Target, a thioesterase domain-containing protein: MSEKLKDFHVVEEMPVRWGDMDARGHVNNTIYYRYFESSRIALFRLLKIYEEPTTVRIGPILSFQSCYYKAPLTYPDTIYIGAKIVNIEESKIIIKHSIMSKKLNRKAAEGEAHMVWYDYEHQKKAIIPDDLKQEILKLMV

Starting minibinder: GKIEVEDLIEEYKLPKPESAKLKGEKGGDYFFILRYPGKRAIAIWVERKAENRYQVNIAISHAPILDDIFLAVPESLYKEKN

A model of the two together, with the target as the first chain:
Amino acid sequence: MSEKLKDFHVVEEMPVRWGDMDARGHVNNTIYYRYFESSRIALFRLLKIYEEPTTVRIGPILSFQSCYYKAPLTYPDTIYIGAKIVNIEESKIIIKHSIMSKKLNRKAAEGEAHMVWYDYEHQKKAIIPDDLKQEILKLMV
Amino acid sequence: GKIEVEDLIEEYKLPKPESAKLKGEKGGDYFFILRYPGKRAIAIWVERKAENRYQVNIAISHAPILDDIFLAVPESLYKEKN
């Protein structure tokens, strides 16, 4: 399990909850994005992006995400969700995700997220702060 | 302007589908289904976050799990095109 996620910057461990499933007996497809989000928040905490979430004026917003569903997830299970930054641009980062199922002993999903820095006060795209950009570049080595 | 599926295909470099259908439009959101050979499909949900800001969500289904996993779309958003 850990070897398949060794190249990820963060890995979140969490249970599949019974309530994550829909009437068909599998985790609803929209919930996979919430699993990705959990790993993304852990990554942002590592980078100190959301230390003061109540007063954030400039920060990342999600502009695009994708999920490639490889296996259905079911309760009970333990999953491991990886997040890693694979590309950085002036105002955007691209994050790759992976979900491993302990019960299935395999990858259940892959994903991608594009995070764009946004100025909430002026409602427009913003440039990634230089010191944060340097921390991201260090993480990507 | 209106969101066109062709623009999303170009923007995100998606493979050319056998068919593409608008399945729903409500409150400025769009839902498209792109179908491919081998029972593969891509579902695109374009979520309006502000007047001129959208979040694009793409779900890719791969056989054999295609029939077991699909996007949950409220029936009120789901429409057939004539």

All structures and binding effects described here are predicted by computation, not measured.

## Mutant 1

Binder Arg53 rests against target Ile61 and Tyr118, while binder Leu71 has no stable contact. Which way does predicted affinity move with R53E/L71I?

Result: Sharply downward, so the starting design remains the current lead. No reliable bound structure emerges. Glutamate, shorter and oppositely charged, may be a poor substitute for arginine here.

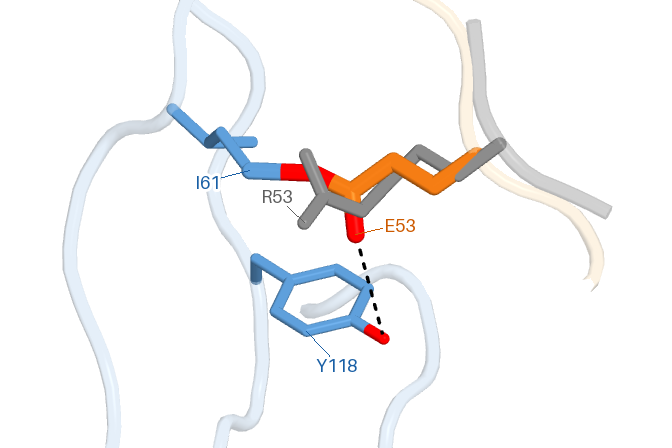
R53E beside target Ile61 and Tyr118, with the old side chain gray, the new orange and target residues blue. Each close-up shows one of several predicted models, with close polar atoms joined by dashes; the description keeps to bonds found in a majority of the models.

## Mutant 2

Binder Ile65 grazes target Pro72, and binder Phe70 grazes target Asn29. How does predicted affinity respond to I65V/F70W?

Result: It holds about steady, and the lead stays. Val65 loses its contact, Trp70 still grazes target Asn29, and binder Ala59 leaves target Tyr69. These contacts probably contribute little at this stage.

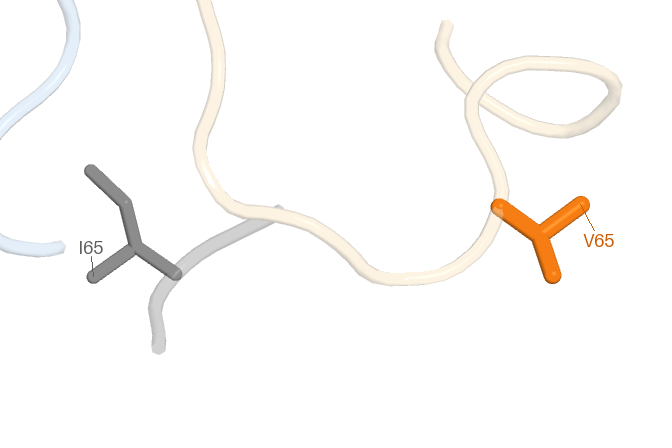
I65V, with the old binder overlaid on the new pose and no target residue near enough to draw.

## Mutant 3

Binder Asn57 hydrogen-bonds to target Gln65; binder Ile65 and Phe70 brush target Pro72 and Asn29. Does N57L/I65A/F70T leave the target bound more firmly in the model?

Result: No, far less firmly, with no dependable complex predicted. Leucine's side chain cannot hydrogen-bond, which may contribute.

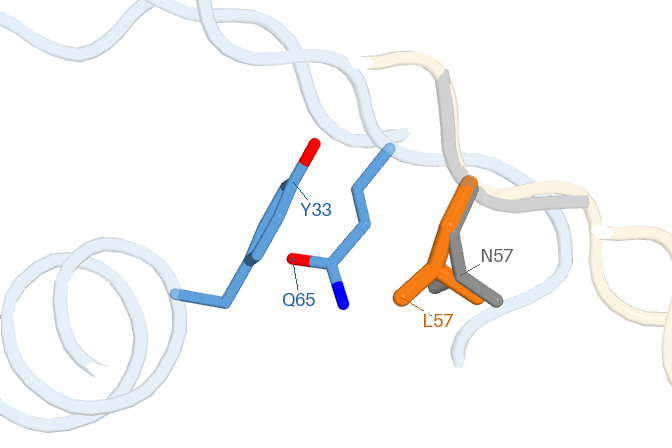
N57L near target Tyr33 and Gln65.

## Mutant 4

Binder Ile58 pairs its backbone with a target strand and lies against target Phe64 and Ser66; binder Asp68 has no stable contact. Could I58M/D68E boost predicted binding?

Result: Yes, predicted binding improves, making this the current lead. Met58 keeps the same partners and Glu68 reaches target His26, though binder His62 stops packing against target Tyr68. Glutamate's extra length, methionine's flexibility or both may improve the fit.

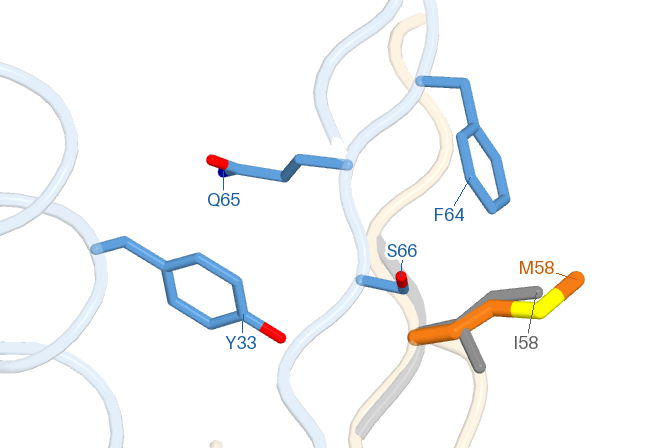
I58M among target Tyr33, Phe64, Gln65 and Ser66.

## Mutant 5

Binder Tyr12 and Val56 both touch target Phe64, and the valine's backbone pairs with target Ser63 and Gln65. True or false: Y12F/V56L changes predicted binding very little.

Result: False; predicted binding deteriorates badly, and the binder cannot be placed reliably. Leucine may crowd the paired strands, although the lost tyrosine hydroxyl could also matter.

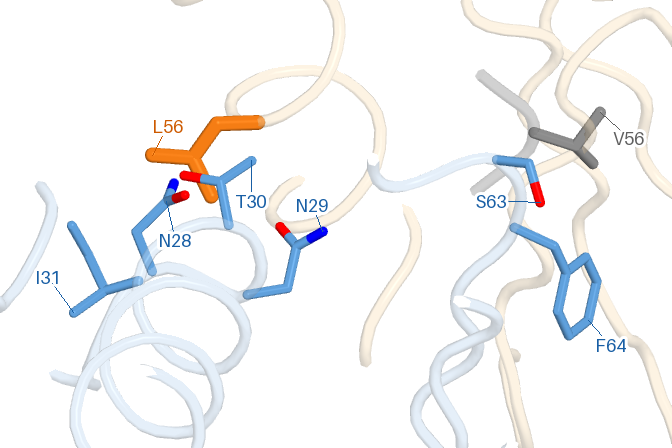
V56L overlaid on the earlier pose, near target Asn29, Ile31, Ser63 and Phe64.

## Mutant 6

Binder Ser61 hydrogen-bonds to the backbone of target Tyr69. In the binder's second helix, Ile65 grazes that tyrosine, and Ile69 contacts it and target Asn29. Is S61G/I65L/I69L tolerated without loss of predicted affinity?

Result: Yes, and predicted affinity even improves, giving a new lead. Gly61 gives up the hydrogen bond, but binder Leu65, Leu66 and Leu69 gather around target Tyr69, Lys70 and Pro72. Leucine favors helices more than isoleucine does and may cover this patch better.

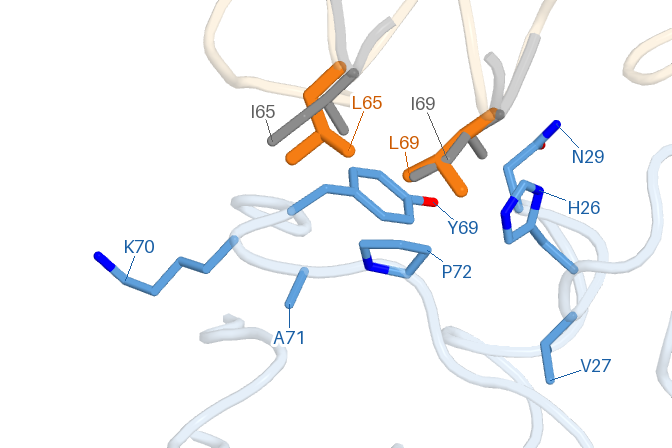
I65L/I69L near target Tyr69, Lys70 and Pro72.

## Mutant 7

Binder Met58 touches target Phe64 and Ser66; binder Leu65 touches target Tyr69 and Lys70. Which way does predicted affinity move with M58I/L65I?

Result: Steeply downward. Ile58 keeps the same partners, but Ile65 only skims its own, and binder Leu69 loses target Pro72. Looser helix packing is a plausible cause.

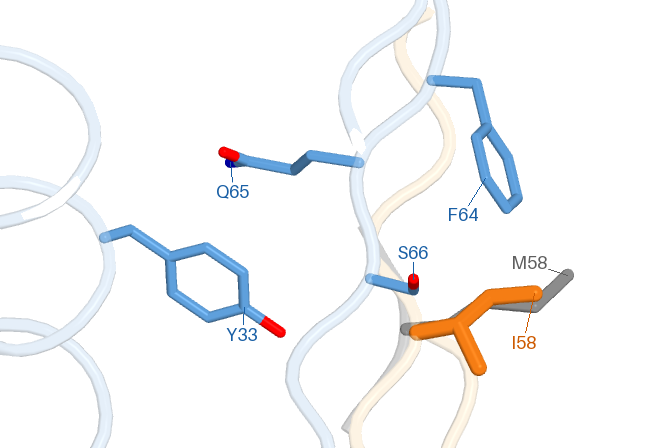
M58I among target Tyr33, Phe64, Gln65 and Ser66.

## Mutant 8

Binder Tyr54 brushes target Ser63, and binder Met58 lies against target Phe64 and Ser66. What happens to predicted affinity with Y54L/M58R?

Result: It falls heavily, and no credible complex is modelled. Burying arginine's charge may be costly, as may removing an aromatic ring from the binder's strand.

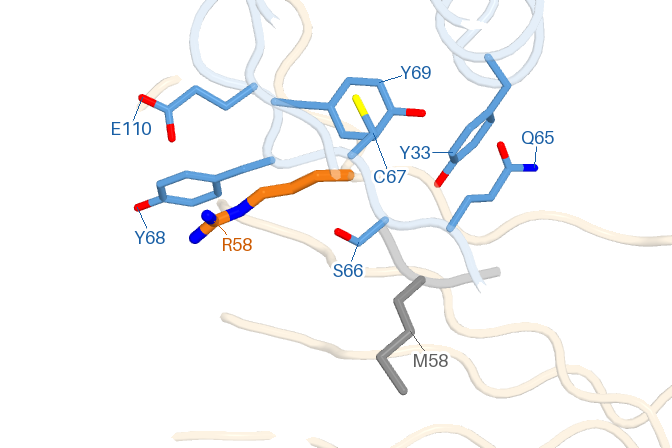
M58R overlaid on the earlier pose, near target Tyr33, Ser66, Tyr68 and Glu110.

## Mutant 9

Binder Gly61, Leu65 and Phe70 all border target Tyr69, with the phenylalanine also on target Asn29. Is G61E/L65M/F70H predicted to hold the target more firmly than the current lead does?

Result: No, less firmly in the model. Glu61 merely grazes target Tyr69, Met65 loses contact, and His70 shifts to target Arg24. Binder Leu66 and Glu68 also lose contacts. Thinner hydrophobic cover over the tyrosine probably hurts.

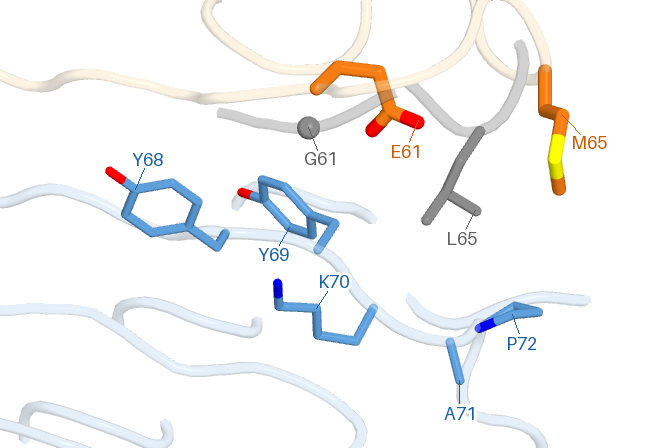
G61E/L65M beside target Tyr68, Tyr69 and Lys70.

## Mutant 10

Binder Met58 contacts target Phe64 and Ser66, and binder Glu68 hydrogen-bonds to target His26. Could M58I/E68D strengthen predicted binding?

Result: No, it is expected to weaken binding greatly. Ile58 keeps its partners, Asp68 trades target His26 for a salt bridge with target Arg24, and binder Leu69 leaves target Pro72. This reversal supports the Met58 and Glu68 pair without separating their roles; a salt bridge apparently does not compensate.

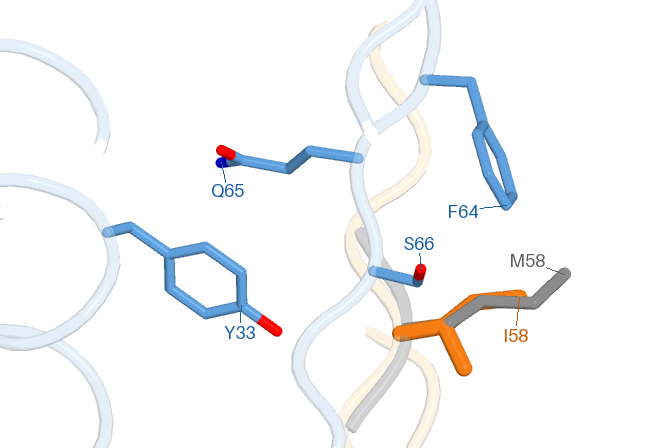
M58I beside target Tyr33, Phe64, Gln65 and Ser66.

## Mutant 11

Binder Tyr12 leans on target Phe64, and binder Leu65 on target Tyr69 and Lys70. True or false: Y12F/L65F has little effect on predicted binding.

Result: False; predicted binding deteriorates. Phe12 keeps its contact, but Phe65 holds only target Tyr69. Binder Leu69 moves off that tyrosine toward target Asn29, and binder Glu68 swaps target His26 for Arg24. The bulkier ring at 65 may displace the helix.

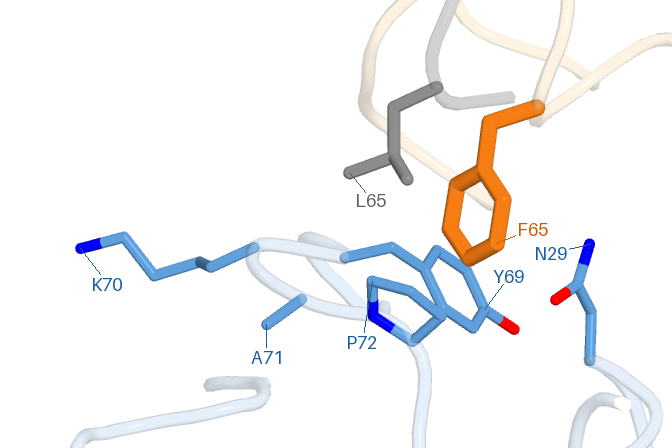
L65F near target Tyr69, Lys70 and Pro72.

## Mutant 12

Binder Ile60, in the paired strand, sits against target Tyr68; binder Phe70 meets target Asn29 and Tyr69. Is I60M/F70S tolerated without loss of predicted affinity?

Result: No, much predicted affinity is lost, and the binding arrangement becomes uncertain. Losing a strand-favoring isoleucine, an aromatic contact or both could explain it.

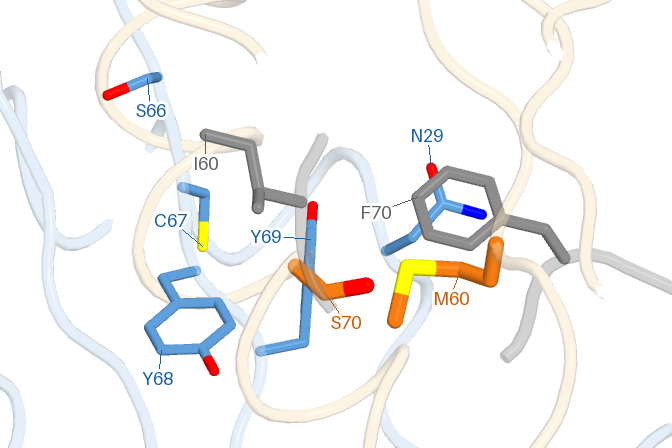
I60M/F70S overlaid on the earlier pose, near target Asn29, Tyr68 and Tyr69.

## Mutant 13

Binder Leu69 touches target Tyr69 and Pro72, binder Phe70 touches target Asn29 and Tyr69, and binder Leu77 has no stable contact. Where does predicted affinity go with L69I/F70L/L77F?

Result: It stays roughly put, as does the lead. Ile69 meets target Asn29 and Tyr69, while Leu70 and Phe77 make no lasting contact. Packing gained by binder His62 and Leu65, on target Tyr68 and Ala71, may offset the losses.

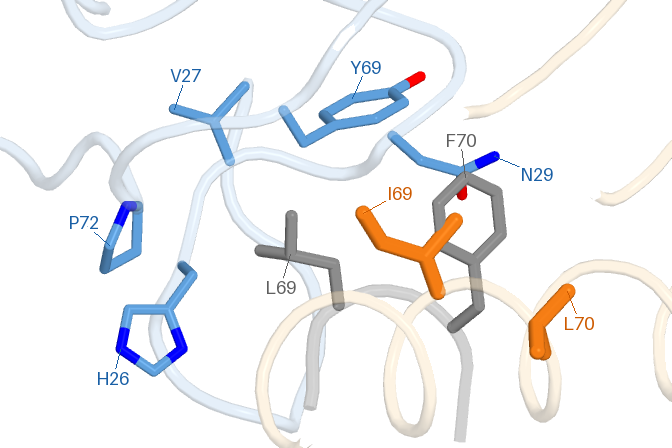
L69I/F70L near target Asn29, Tyr69 and Pro72.

## Mutant 14

Binder Ala59 and Leu69 both contact target Tyr69, the leucine also reaching target Pro72. How does A59S/L69F affect predicted affinity?

Result: It holds about steady, and neither change is kept. Ser59 adds a hydrogen bond to target Tyr33, and Phe69 spans target Asn29, Tyr32 and Tyr69. Lost packing on target Pro72 and His26 may cancel these gains.

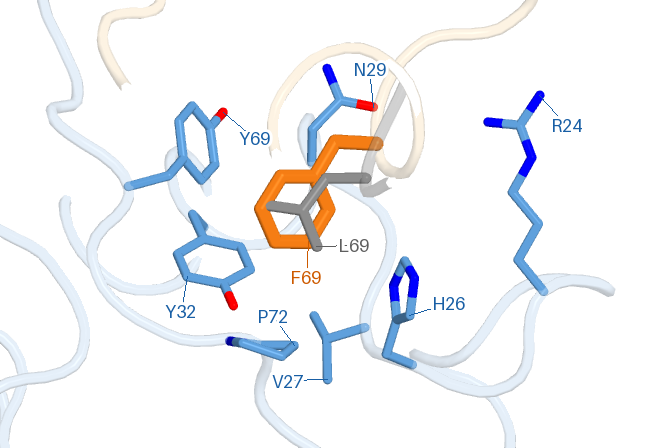
L69F among target Asn29, Tyr32, Tyr69 and Pro72.

## Mutant 15

Binder Pro15 and Val73 lie in loops without stable target contacts. Does P15E/V73L give a firmer modelled grip than the current lead?

Result: Yes, the predicted grip is firmer, and this becomes the lead. Neither new residue steadily touches the target, so the effect is probably indirect. Binder Tyr12 gains target His114, binder Leu69 gains target His26, and binder Glu68 exchanges its hydrogen bond to that histidine for a backbone bond to target Arg24.

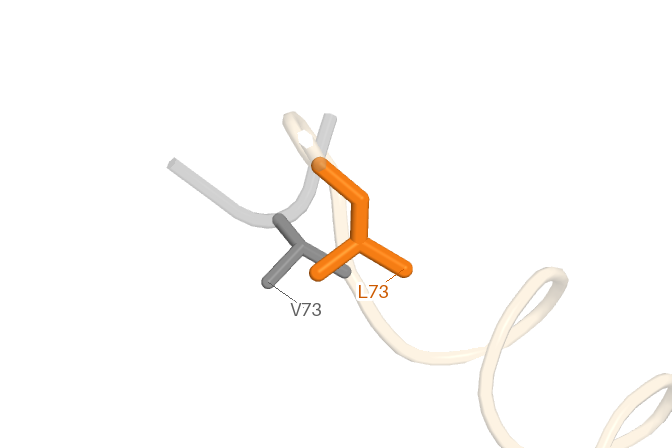
V73L, with no target residue near enough to draw.

## Mutant 16

Binder Arg53 rests on target Ile61 and Tyr118, and binder Leu65 on target Tyr69 and Lys70. Could R53W/L65I boost predicted binding?

Result: No, predicted binding is reduced. Trp53 adds target Ser63, Val116 and a hydrogen bond to the backbone of target Leu62. However, Ile65 only skims its partners, and the contacts gained in mutant 15 vanish, which may outweigh the additions.

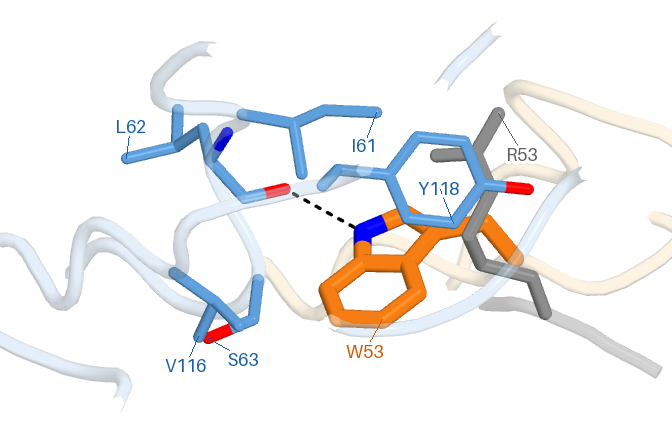
R53W among target Ile61, Leu62, Ser63, Val116 and Tyr118.

## Mutant 17

Binder Ile60 lies against target Tyr68, binder Gly61 grazes target Tyr68 and Tyr69, and binder Ala72 has no stable contact. True or false: I60E/G61S/A72G hardly alters predicted binding.

Result: False; predicted binding deteriorates greatly. Glu60 keeps the strand pairing and Ser61 hydrogen-bonds to target Tyr69, but binder Leu66 leaves that tyrosine, and binder Asp67 and Glu68 lose backbone bonds to target Arg24. A charge at a hydrophobic position may be partly responsible.

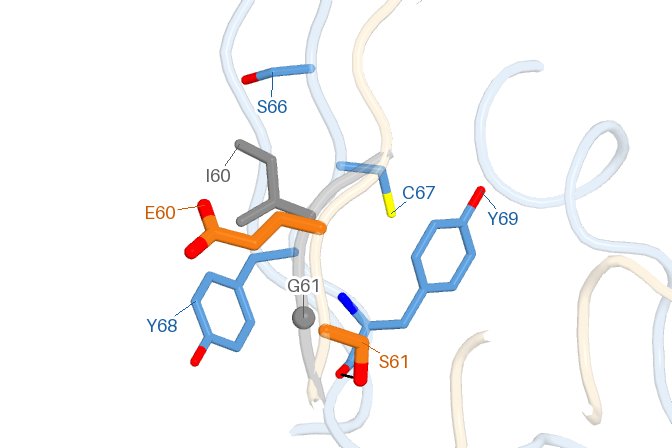
I60E/G61S beside target Ser66, Cys67, Tyr68 and Tyr69.

## What the target wants

The best design overall is mutant 15: GKIEVEDLIEEYKLEKPESAKLKGEKGGDYFFILRYPGKRAIAIWVERKAENRYQVNMAIGHAPLLDELFLALPESLYKEKN

It carries P15E/I58M/S61G/I65L/D68E/I69L/V73L and is predicted to bind far better than the starting design.

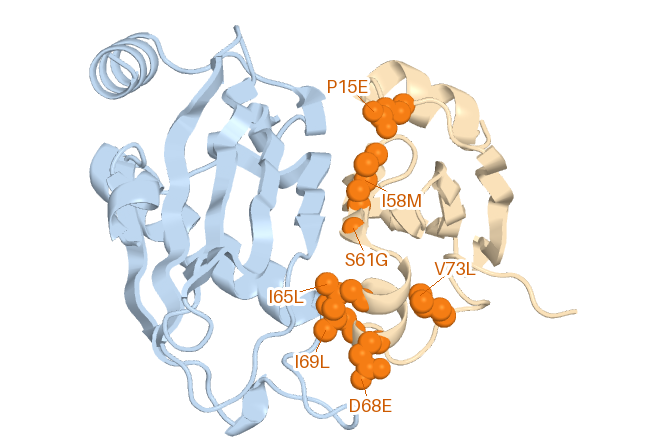
The final complex, with the target pale blue, the binder pale orange and side chains that differ from the start as orange spheres.

The predictions favor a binder strand, residues 56 to 60, paired with the target's backbone from Ser63 to Tyr69. Its preferred side chains are compact Val56, hydrogen-bonding Asn57, flexible Met58 and hydrophobic Ile60, supported by binder Tyr12 and Arg53. After Gly61, they favor helical leucines at binder positions 65, 66 and 69 around target Tyr69, and Glu68 reaching target His26. Binder positions 69 and 70 accept some other large hydrophobic residues, and the loop pair Glu15 and Leu73 appears to help indirectly.

The predictions disfavor combinations that put charge at binder positions 58 or 60, restore Ile58, enlarge Val56, replace Arg53, Asn57 or Leu65, or make position 70 polar. Because every mutant combines changes, each single-position preference remains an inference.